The target is a NIPSNAP domain-containing protein from an unclassified Streptomyces.

Target sequence: MITCHLRYEIDPRQVSAFEEYVTGWIPIVNRLGGTHHGCFLPSEGANDIAYALFSFPSLAAYESYREAIRRDAEARGLWQLSEQTGCIRRFDRTFLRPVTGVTGARATA

Starting nanobody sequence: EVQLVESGGGVVQPGGSLRLSCVASRIAFSRRSMAWYRQTPGNQRDWLATIGSSGYTYYADSVKGRFTVSRDNAKNTVYLQMNSLRPEDTALYYCRDNYYQYWGQGTLVTVSS

Structure prediction before any mutation:
């Protein structure tokens, strides 16, 4: 299990466009083999920093996901949104090992 | 519970127009991104268009220029205006918000002479 941590530096005048962008990835990640853990917008403190977290079973699964999104029409629509609005100034990806039993698994009943 | 109800489908000739509606209940609709999809028998659902809470719209290449998504937050309703309809637009049409990922029954559009 590998967790992708995305840190975004966004345009604070474009937070609404960024919210559309980052939430639009939730269904894409989930249908392409990932588990999305949520999106976090600026609240108190810095007005231009946001985060997203999602996991894949392995880096190989993540690479397959990266190949798949290149051909995905919904992902292309999100890239058009980000390009046209300029909502993302830059971002960093960090790949982390999750602590056992707090990510990935679904509660039964 | 959250409920999404699509309507406005029907039979139309090629080149014709239809306007689909999707009424949402029990959500903070004005804060949601809403999307339209369609499905033909034996195929996966295809994404068509999204309208964000800020009003920004984006479209699949296959419908760009022919379909327009819009919203009325006072009525908790998202619309899909479909113009210049073609036989390949025949499908079951669904709406969805990005948070709940629920699918309704859909509304059938048939484009035939």
């Amino acid at each position: 299990m590998i967790t992708c941590h995305l840190r975004y530096e966004i345009d604070p005048r474009q937070v609404s466009a960024f919210e559309e962008y980052v939430t639009g990835w939730i269904p894409i990640v989930n249908r392409l083999g990932g588990t999305h853990h949520g999106c976090f917008l600026p609240s108190e403190g810095a007005n231009d920093i946001a985060y997203a977290l999602f996991s894949f079973p392995s880096l190989a699964a993540y690479e397959s996901y990266r190949e798949a999104i290149r051909r995905d029409a919904e992902a292309r629509g999100l890239w058009q949104l980000s390009e046209q609005t300029g909502c993302i100034r830059r971002f960093d990806r960090t790949f982390l090992r999750p602590v056992t039993g707090v990510t990935g698994a679904r509660a039964t009943a | 519970e959250v409920q999404l109800v699509e309507s406005g489908g029907g039979v139309v000739q090629p080149g014709g127009s239809l306007r689909l509606s999707c009424v949402a209940s029990r959500i903070a609709f004005s804060r949601r991104s809403m999307a339209w999809y369609r499905q033909t028998p034996g195929n996966q659902r295809d994404w068509l268009a999204t309208i964000g809470s800020s009003g920004y719209t984006y479209y699949a290449d296959s419908v760009k220029g022919r379909f327009t998504v819009s919203r009325d937050n006072a009525k908790n309703t998202v619309y899909l205006q479909m113009n210049s309809l073609r036989p390949e637009d025949t499908a079951l049409y669904y709406c969805r918000d990005n948070y709940y990922q629920y699918w309704g029954q859909g509304t059938l559009v048939t484009v035939s002479s």

All structures and binding effects described here are model predictions, not experimental measurements.

## Variant 1: S54K, N98T, Q101D

In the starting nanobody, CDR2 Ser54 grazes target Ser16. In CDR3, Asn98 lightly contacts target Thr23, Gly24 and Pro27, and Gln101 rests against that proline. Substituting all three increases predicted affinity, and the variant becomes the running best.

Lys54 just reaches target Ser16, Glu19 and Glu20, Thr98 grazes target Pro27, and Asp101 has no lasting contact. Binder Tyr56 also settles against target Ser16 and Glu20. A positive charge near two glutamates plausibly helps, though the substitutions are not tested separately here.

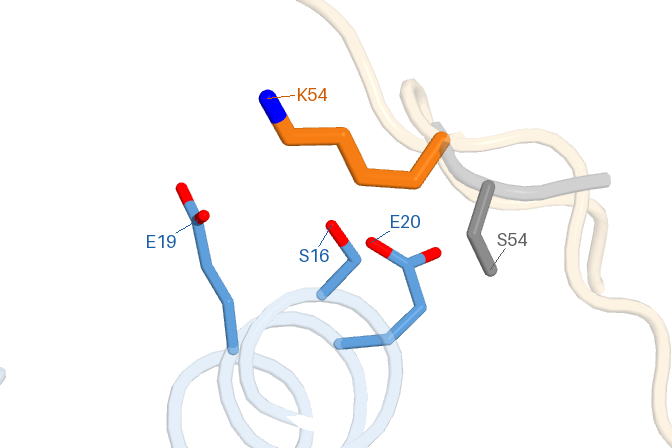
S54K beside target Ser16, Glu19 and Glu20, with the old side chain in gray, the new one in orange and target residues in blue. Here and below, any dashes link polar atoms that lie close in one sampled model; some don't hold up in repeat predictions, and the text doesn't count them.

## Variant 2: S53I, Y58A, Y99S

Binder Ser53 makes a backbone hydrogen bond to target Glu20, Tyr58 lies against target Gly77, Leu78 and Leu81, and Tyr99 brushes target Thr23. The calculation strongly disfavors this variant and finds no reliable pose for it. Removing the ring that covers the target helix at Gly77 is a likely cost, but the other substitutions may contribute.

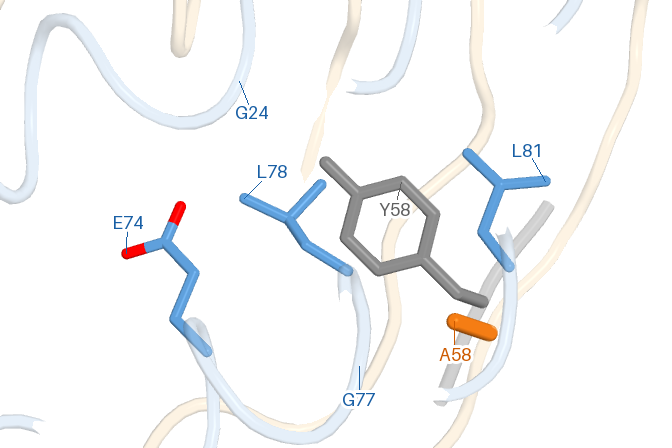
Y58A with target Glu74, Gly77, Leu78 and Leu81.

## Variant 3: S33F

Ser33, in CDR1, makes only faint contact with target Glu20. With phenylalanine here, the variant scores above the running best and replaces it.

The ring lies across target Glu20, Thr23 and Gly24. Glycine leaves a shallow hollow on a helix surface, which a flat ring probably fills better than serine can. CDR2 also engages more closely: Ser53 and the Gly55 backbone gain hydrogen bonds to target Glu20, and Lys54 rests on target Glu19. Framework Tyr37 loses its hydrogen bond to target Glu74.

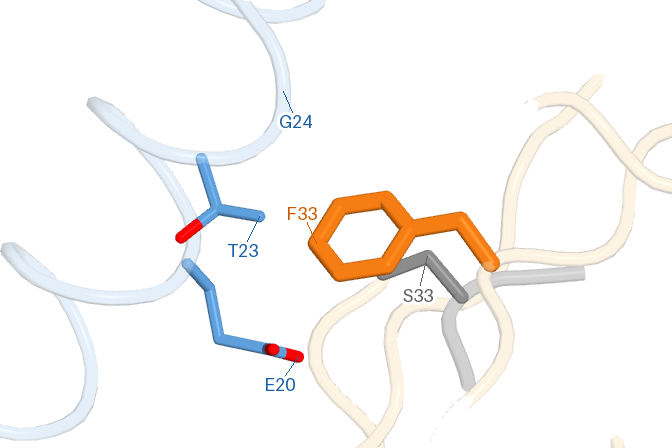
S33F with target Glu20, Thr23 and Gly24.

## Variant 4: K54G

Binder Lys54 now lies along target Ser16, Glu19 and Glu20, forming a salt bridge with Glu19. Predicted affinity decreases sharply when it becomes glycine.

Position 54 keeps only its backbone hydrogen bond to target Glu20, while binder Gly55 and Tyr56 lose theirs. A salt bridge from framework Asp61 to target Arg76 also disappears. The lysine seems to supply both charge pairing and packing, and glycine may loosen the loop as well.

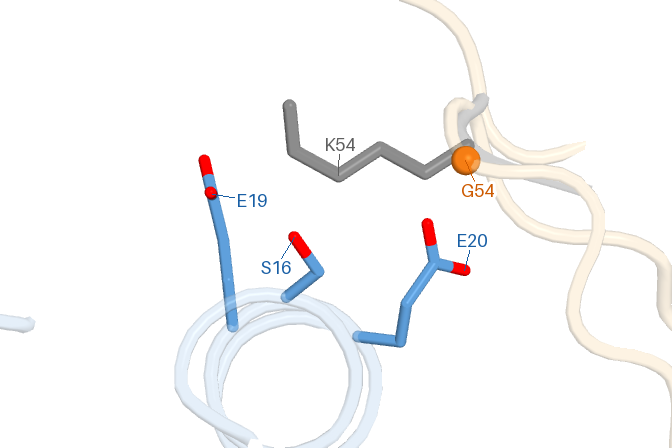
K54G with target Ser16, Glu19 and Glu20.

## Variant 5: G52R, T57A, Y59L

These CDR2 residues make only light contacts: Gly52 with target Glu20, Thr57 with target Leu81, and Tyr59 with target Gly77 and Gln80. The variant scores far below the running best and cannot be placed on the target with confidence. Arginine may be too bulky for a site occupied by glycine, although its effect is not isolated.

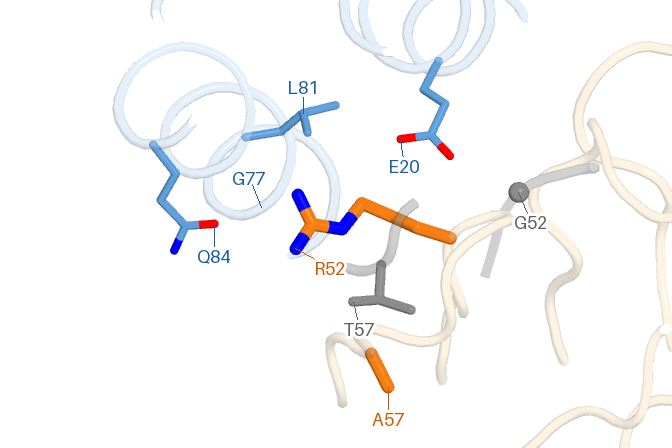
G52R and T57A with target Glu20, Gly77, Leu81 and Gln84.

## Variant 6: Y58R

In the running best, CDR2 Tyr58 covers target Gly77 and Leu78. Arginine in its place is heavily disfavored by the calculation.

Arg58 reaches the same residues, but hydrogen bonds from binder Ser53 to target Glu20 and from binder Asp61 to target Gln80 are lost. A flexible, charged side chain is probably a poor match for this nonpolar patch.

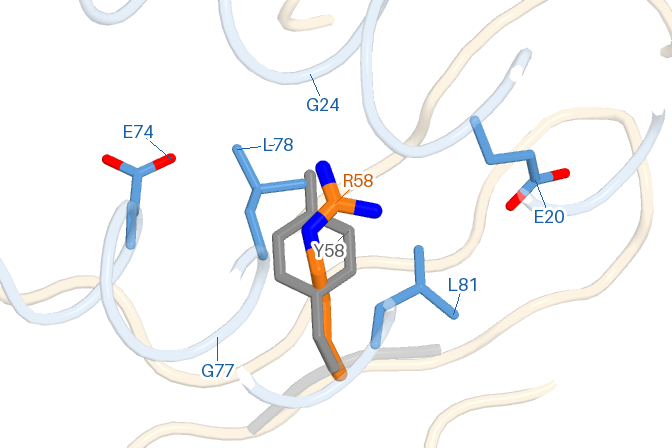
Y58R with target Glu74, Gly77, Leu78 and Leu81.

## Variant 7: Y58H

Binder Tyr58, over target Gly77 and Leu78, is exchanged for another ring. The result is a large decrease in predicted affinity.

His58 retains both contacts, yet binder Ser53 and Asp61 lose the same hydrogen bonds as with arginine. Binder Arg96 gains a salt bridge to target Glu74 but also approaches the like-charged target Arg31. Histidine may be too small and polar to cover the patch as tyrosine does.

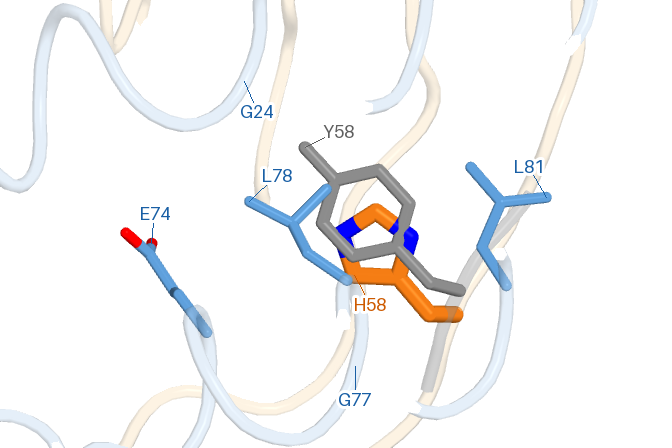
Y58H with target Glu74, Gly77, Leu78 and Leu81.

## Variant 8: Y56R

CDR2 Tyr56 spans two helical stretches of the target, touching Ser16, Ala17 and Glu20 on one and Leu81 on the other. Its backbone also hydrogen-bonds to that glutamate. The arginine variant scores far below the running best, with no dependable pose. Despite the nearby negative charge, this site appears to need the broad surface of a ring.

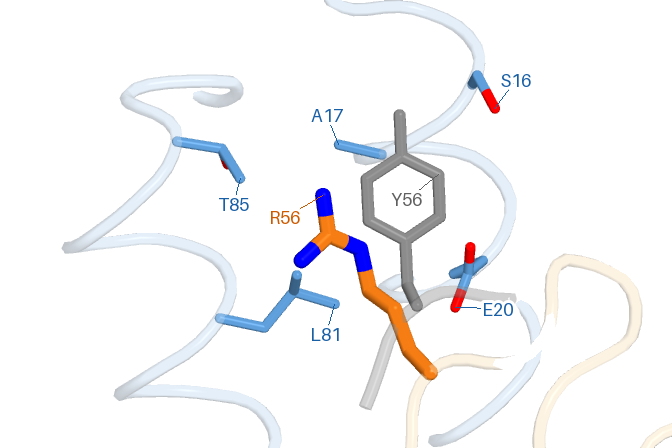
Y56R with target Ser16, Ala17, Glu20 and Leu81.

## Variant 9: T50S, Y59F, Y99T

Binder Thr50 brushes target Glu74, Tyr59 skims target Gly77 and Gln80, and Tyr99 just reaches target Thr23. Together the substitutions decrease predicted affinity.

Ser50 and Phe59 keep their light contacts, whereas Thr99 no longer touches the target consistently. Shortening residue 99 may matter, but such small differences do not clearly explain the result.

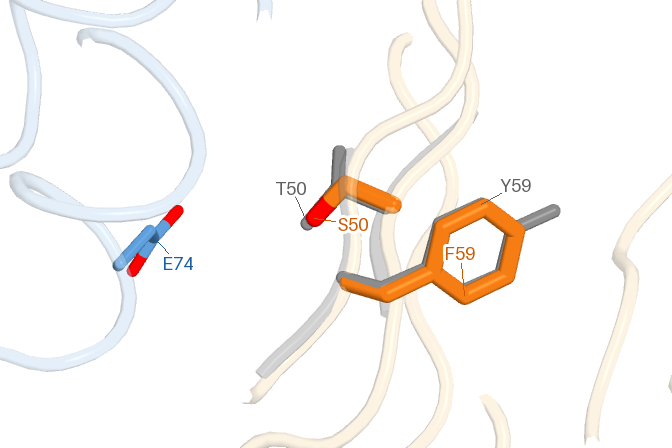
Y59F and T50S with target Glu74.

## Variant 10: G52E

CDR2 Gly52 sits in glancing contact with target Glu20. Glutamate here is strongly disfavored by the calculation, which yields no trustworthy pose. Crowding and repulsion from the target glutamate are both plausible, and either could disturb the loop's hydrogen bonds to it.

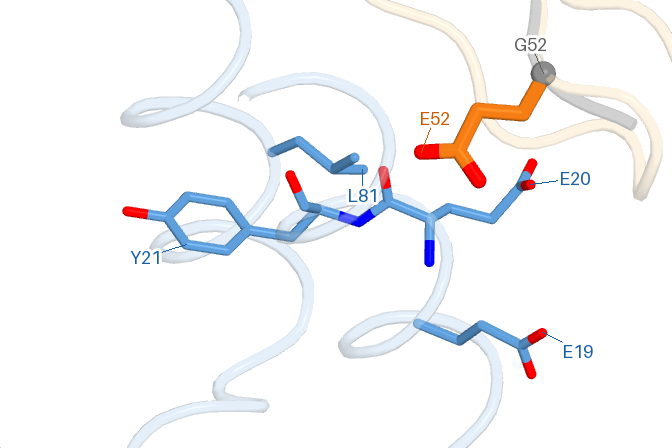
G52E, laid onto the earlier design's pose, with target Glu19, Glu20, Tyr21 and Leu81.

## Variant 11: F33N, K54R, Y58F

Binder Phe33 covers target Glu20, Thr23 and Gly24, Lys54 pairs with target Glu19, and Tyr58 rests on target Gly77 and Leu78. This combination scores far below the running best.

Asn33 hydrogen-bonds to target Thr23 and the Glu20 backbone but leaves Gly24 uncovered. Arg54 forms its salt bridge with target Glu20 instead of Glu19, and Phe58 keeps the tyrosine's contacts while adding target Glu74. Binder Gly55 loses its backbone hydrogen bond, and Tyr56 lifts off target Ser16 and Ala17. The new polar contacts apparently fail to repay the lost packing, though no one substitution can be blamed.

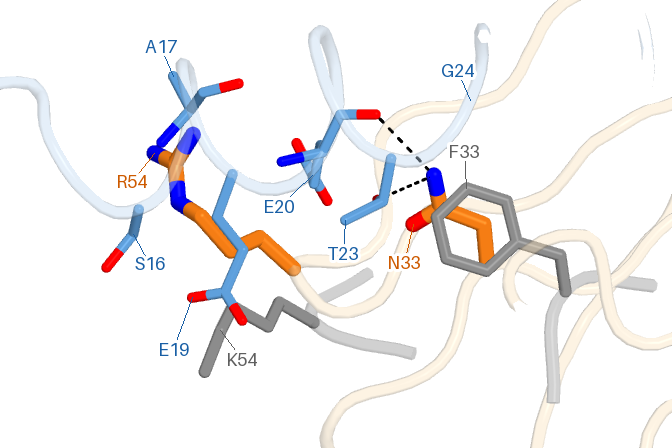
K54R and F33N with target Ser16, Ala17, Glu19, Glu20, Thr23 and Gly24.

## Variant 12: F33L, G52R, Y59R

Binder Phe33 lies on target Glu20, Thr23 and Gly24, while Gly52 grazes target Glu20 and Tyr59 grazes target Gly77 and Gln80. Predicted affinity decreases steeply with these substitutions, and the nanobody shifts on the target.

Arg52 contacts target Leu81 and forms a salt bridge with Glu20, but binder Lys54 loses its bridge to target Glu19. Leu33 retains only target Glu20, and Arg59 makes no stable contact. Making room for Arg52 may displace the loop at the expense of better interactions.

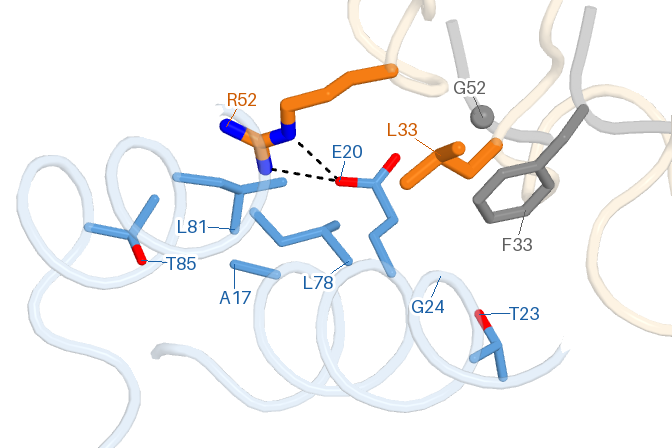
F33L and G52R with target Glu20, Thr23, Gly24 and Leu81.

## Variant 13: K54R, Y58H, Y99K

Binder Lys54 bridges to target Glu19, Tyr58 covers target Gly77 and Leu78, and Tyr99 lightly meets target Thr23. The calculation disfavors the variant by a wide margin and leaves its pose uncertain. Y58H is very costly alone and could account for this, so little can be inferred about the other two.

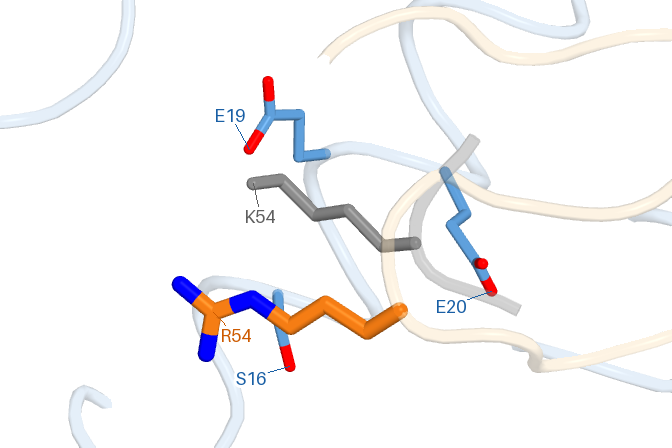
K54R with target Ser16, Glu19 and Glu20.

## Variant 14: T50R, S53Y, Y56H

In CDR2, Thr50 skims target Glu74, Ser53 hydrogen-bonds to target Glu20 through both backbone and side chain, and Tyr56 contacts target Ser16, Ala17, Glu20 and Leu81. The variant scores far below the running best, and no reliable pose emerges. Enlarging two small residues while shrinking the ring at 56 probably spoils the loop's fit.

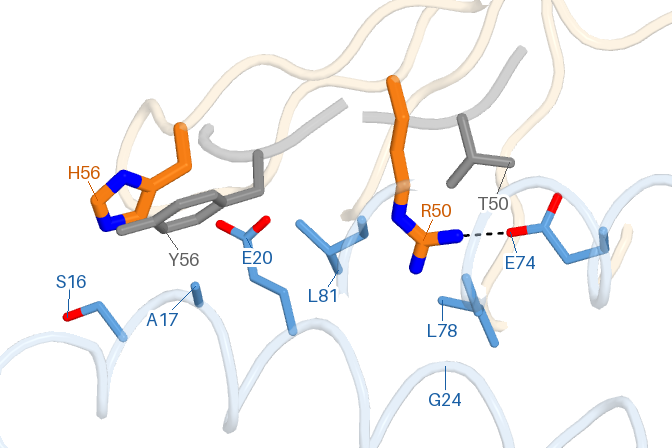
Y56H and T50R with target Ser16, Ala17, Glu20, Glu74 and Leu81.

## Variant 15: Y99L

CDR3 Tyr99 has only a marginal contact with target Thr23. Leucine is favored by the calculation, making this variant the running best.

Leu99 nestles against target Thr23 and Pro27. Its branched, nonpolar side chain likely fits the threonine methyl and proline ring better than the larger tyrosine does, while reaching farther than the threonine in variant 9.

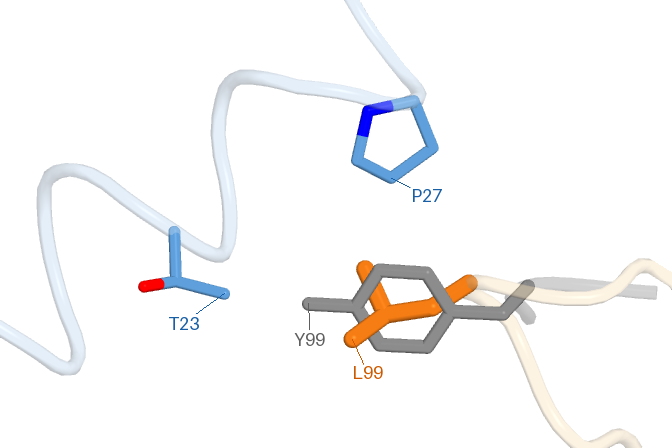
Y99L with target Thr23 and Pro27.

## Variant 16: F33G, G55I, Y58V

Binder Phe33 covers target Glu20, Thr23 and Gly24, Gly55 makes a backbone hydrogen bond to target Glu20, and Tyr58 lies on target Gly77, Leu78 and Leu81. Replacing all three greatly decreases predicted affinity and leaves no credible pose. The loss of two rings is a likely cause, and isoleucine may also strain the loop at 55.

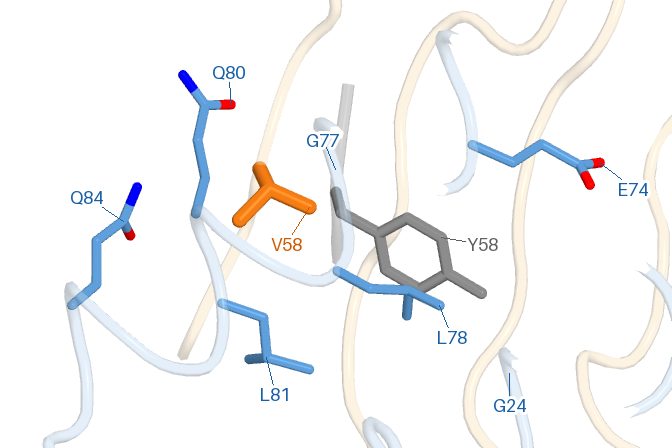
Y58V with target Glu74, Gly77, Leu78 and Leu81.

## Variant 17: F33I

CDR1 Phe33, resting on target Glu20, Thr23 and Gly24, becomes another hydrophobic residue. The variant scores below the running best.

Ile33 only grazes target Thr23, and binder Ser53 loses its side-chain hydrogen bond to target Glu20. Binder Leu99 trades target Thr23 for Ile26. Hydrophobicity alone seems insufficient at 33, where the ring's reach and flat shape probably matter.

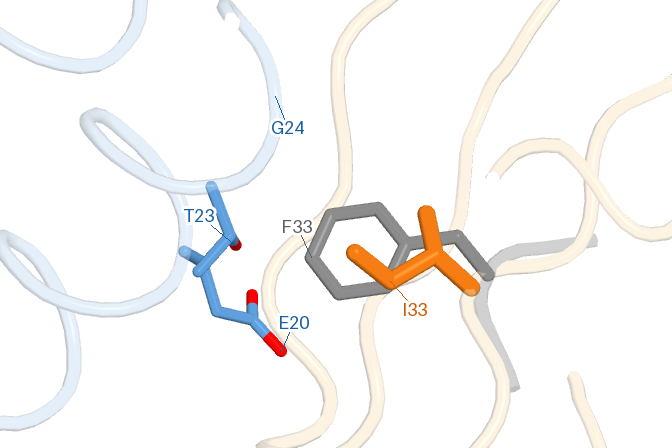
F33I with target Glu20, Thr23 and Gly24.

## The resulting design

Variant 15 is the overall best, with a predicted affinity far above the start and a confidently modelled interface. It carries S33F, S54K, N98T, Y99L and Q101D, although the individual effects of N98T and Q101D remain unknown.

Final sequence: EVQLVESGGGVVQPGGSLRLSCVASRIAFSRRFMAWYRQTPGNQRDWLATIGSKGYTYYADSVKGRFTVSRDNAKNTVYLQMNSLRPEDTALYYCRDTLYDYWGQGTLVTVSS

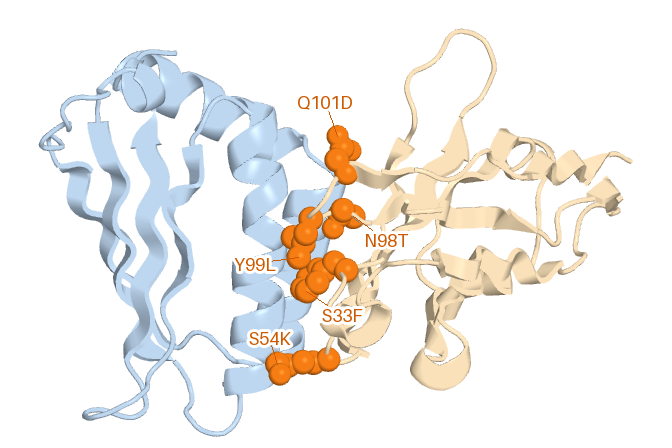
The whole final complex, with the target in pale blue, the binder in pale orange and side chains that differ from the start as orange spheres.

## What this target wants from a binder

The predictions favor a CDR2 loop that holds target Glu20 through backbone hydrogen bonds from binder residues 53 to 56 and the Ser53 hydroxyl, with Lys54 pairing with target Glu19. Around this polar center they favor large aromatic rings: Phe33 over target Thr23 and Gly24, Tyr56 between target Ala17 and Leu81, and Tyr58 over target Gly77 and Leu78. A medium-sized nonpolar residue at binder position 99 suits target Thr23 and Pro27.

The framework adds contacts that no substitution tests. Trp47 rests on target Ala73 and Glu74, Asp61 pairs with target Arg76, and both Asp61 and Lys64 hydrogen-bond to target Gln80.

The predictions disfavor large charged residues at binder position 52, removal of the Lys54 side chain, and smaller or charged replacements for the three rings. An extra polar contact is not enough by itself: the bond from binder Tyr37 to target Glu74 returns in several strongly disfavored variants. Designs fare best in the calculation when they keep the aromatic packing and the hydrogen bonds around target Glu20 intact.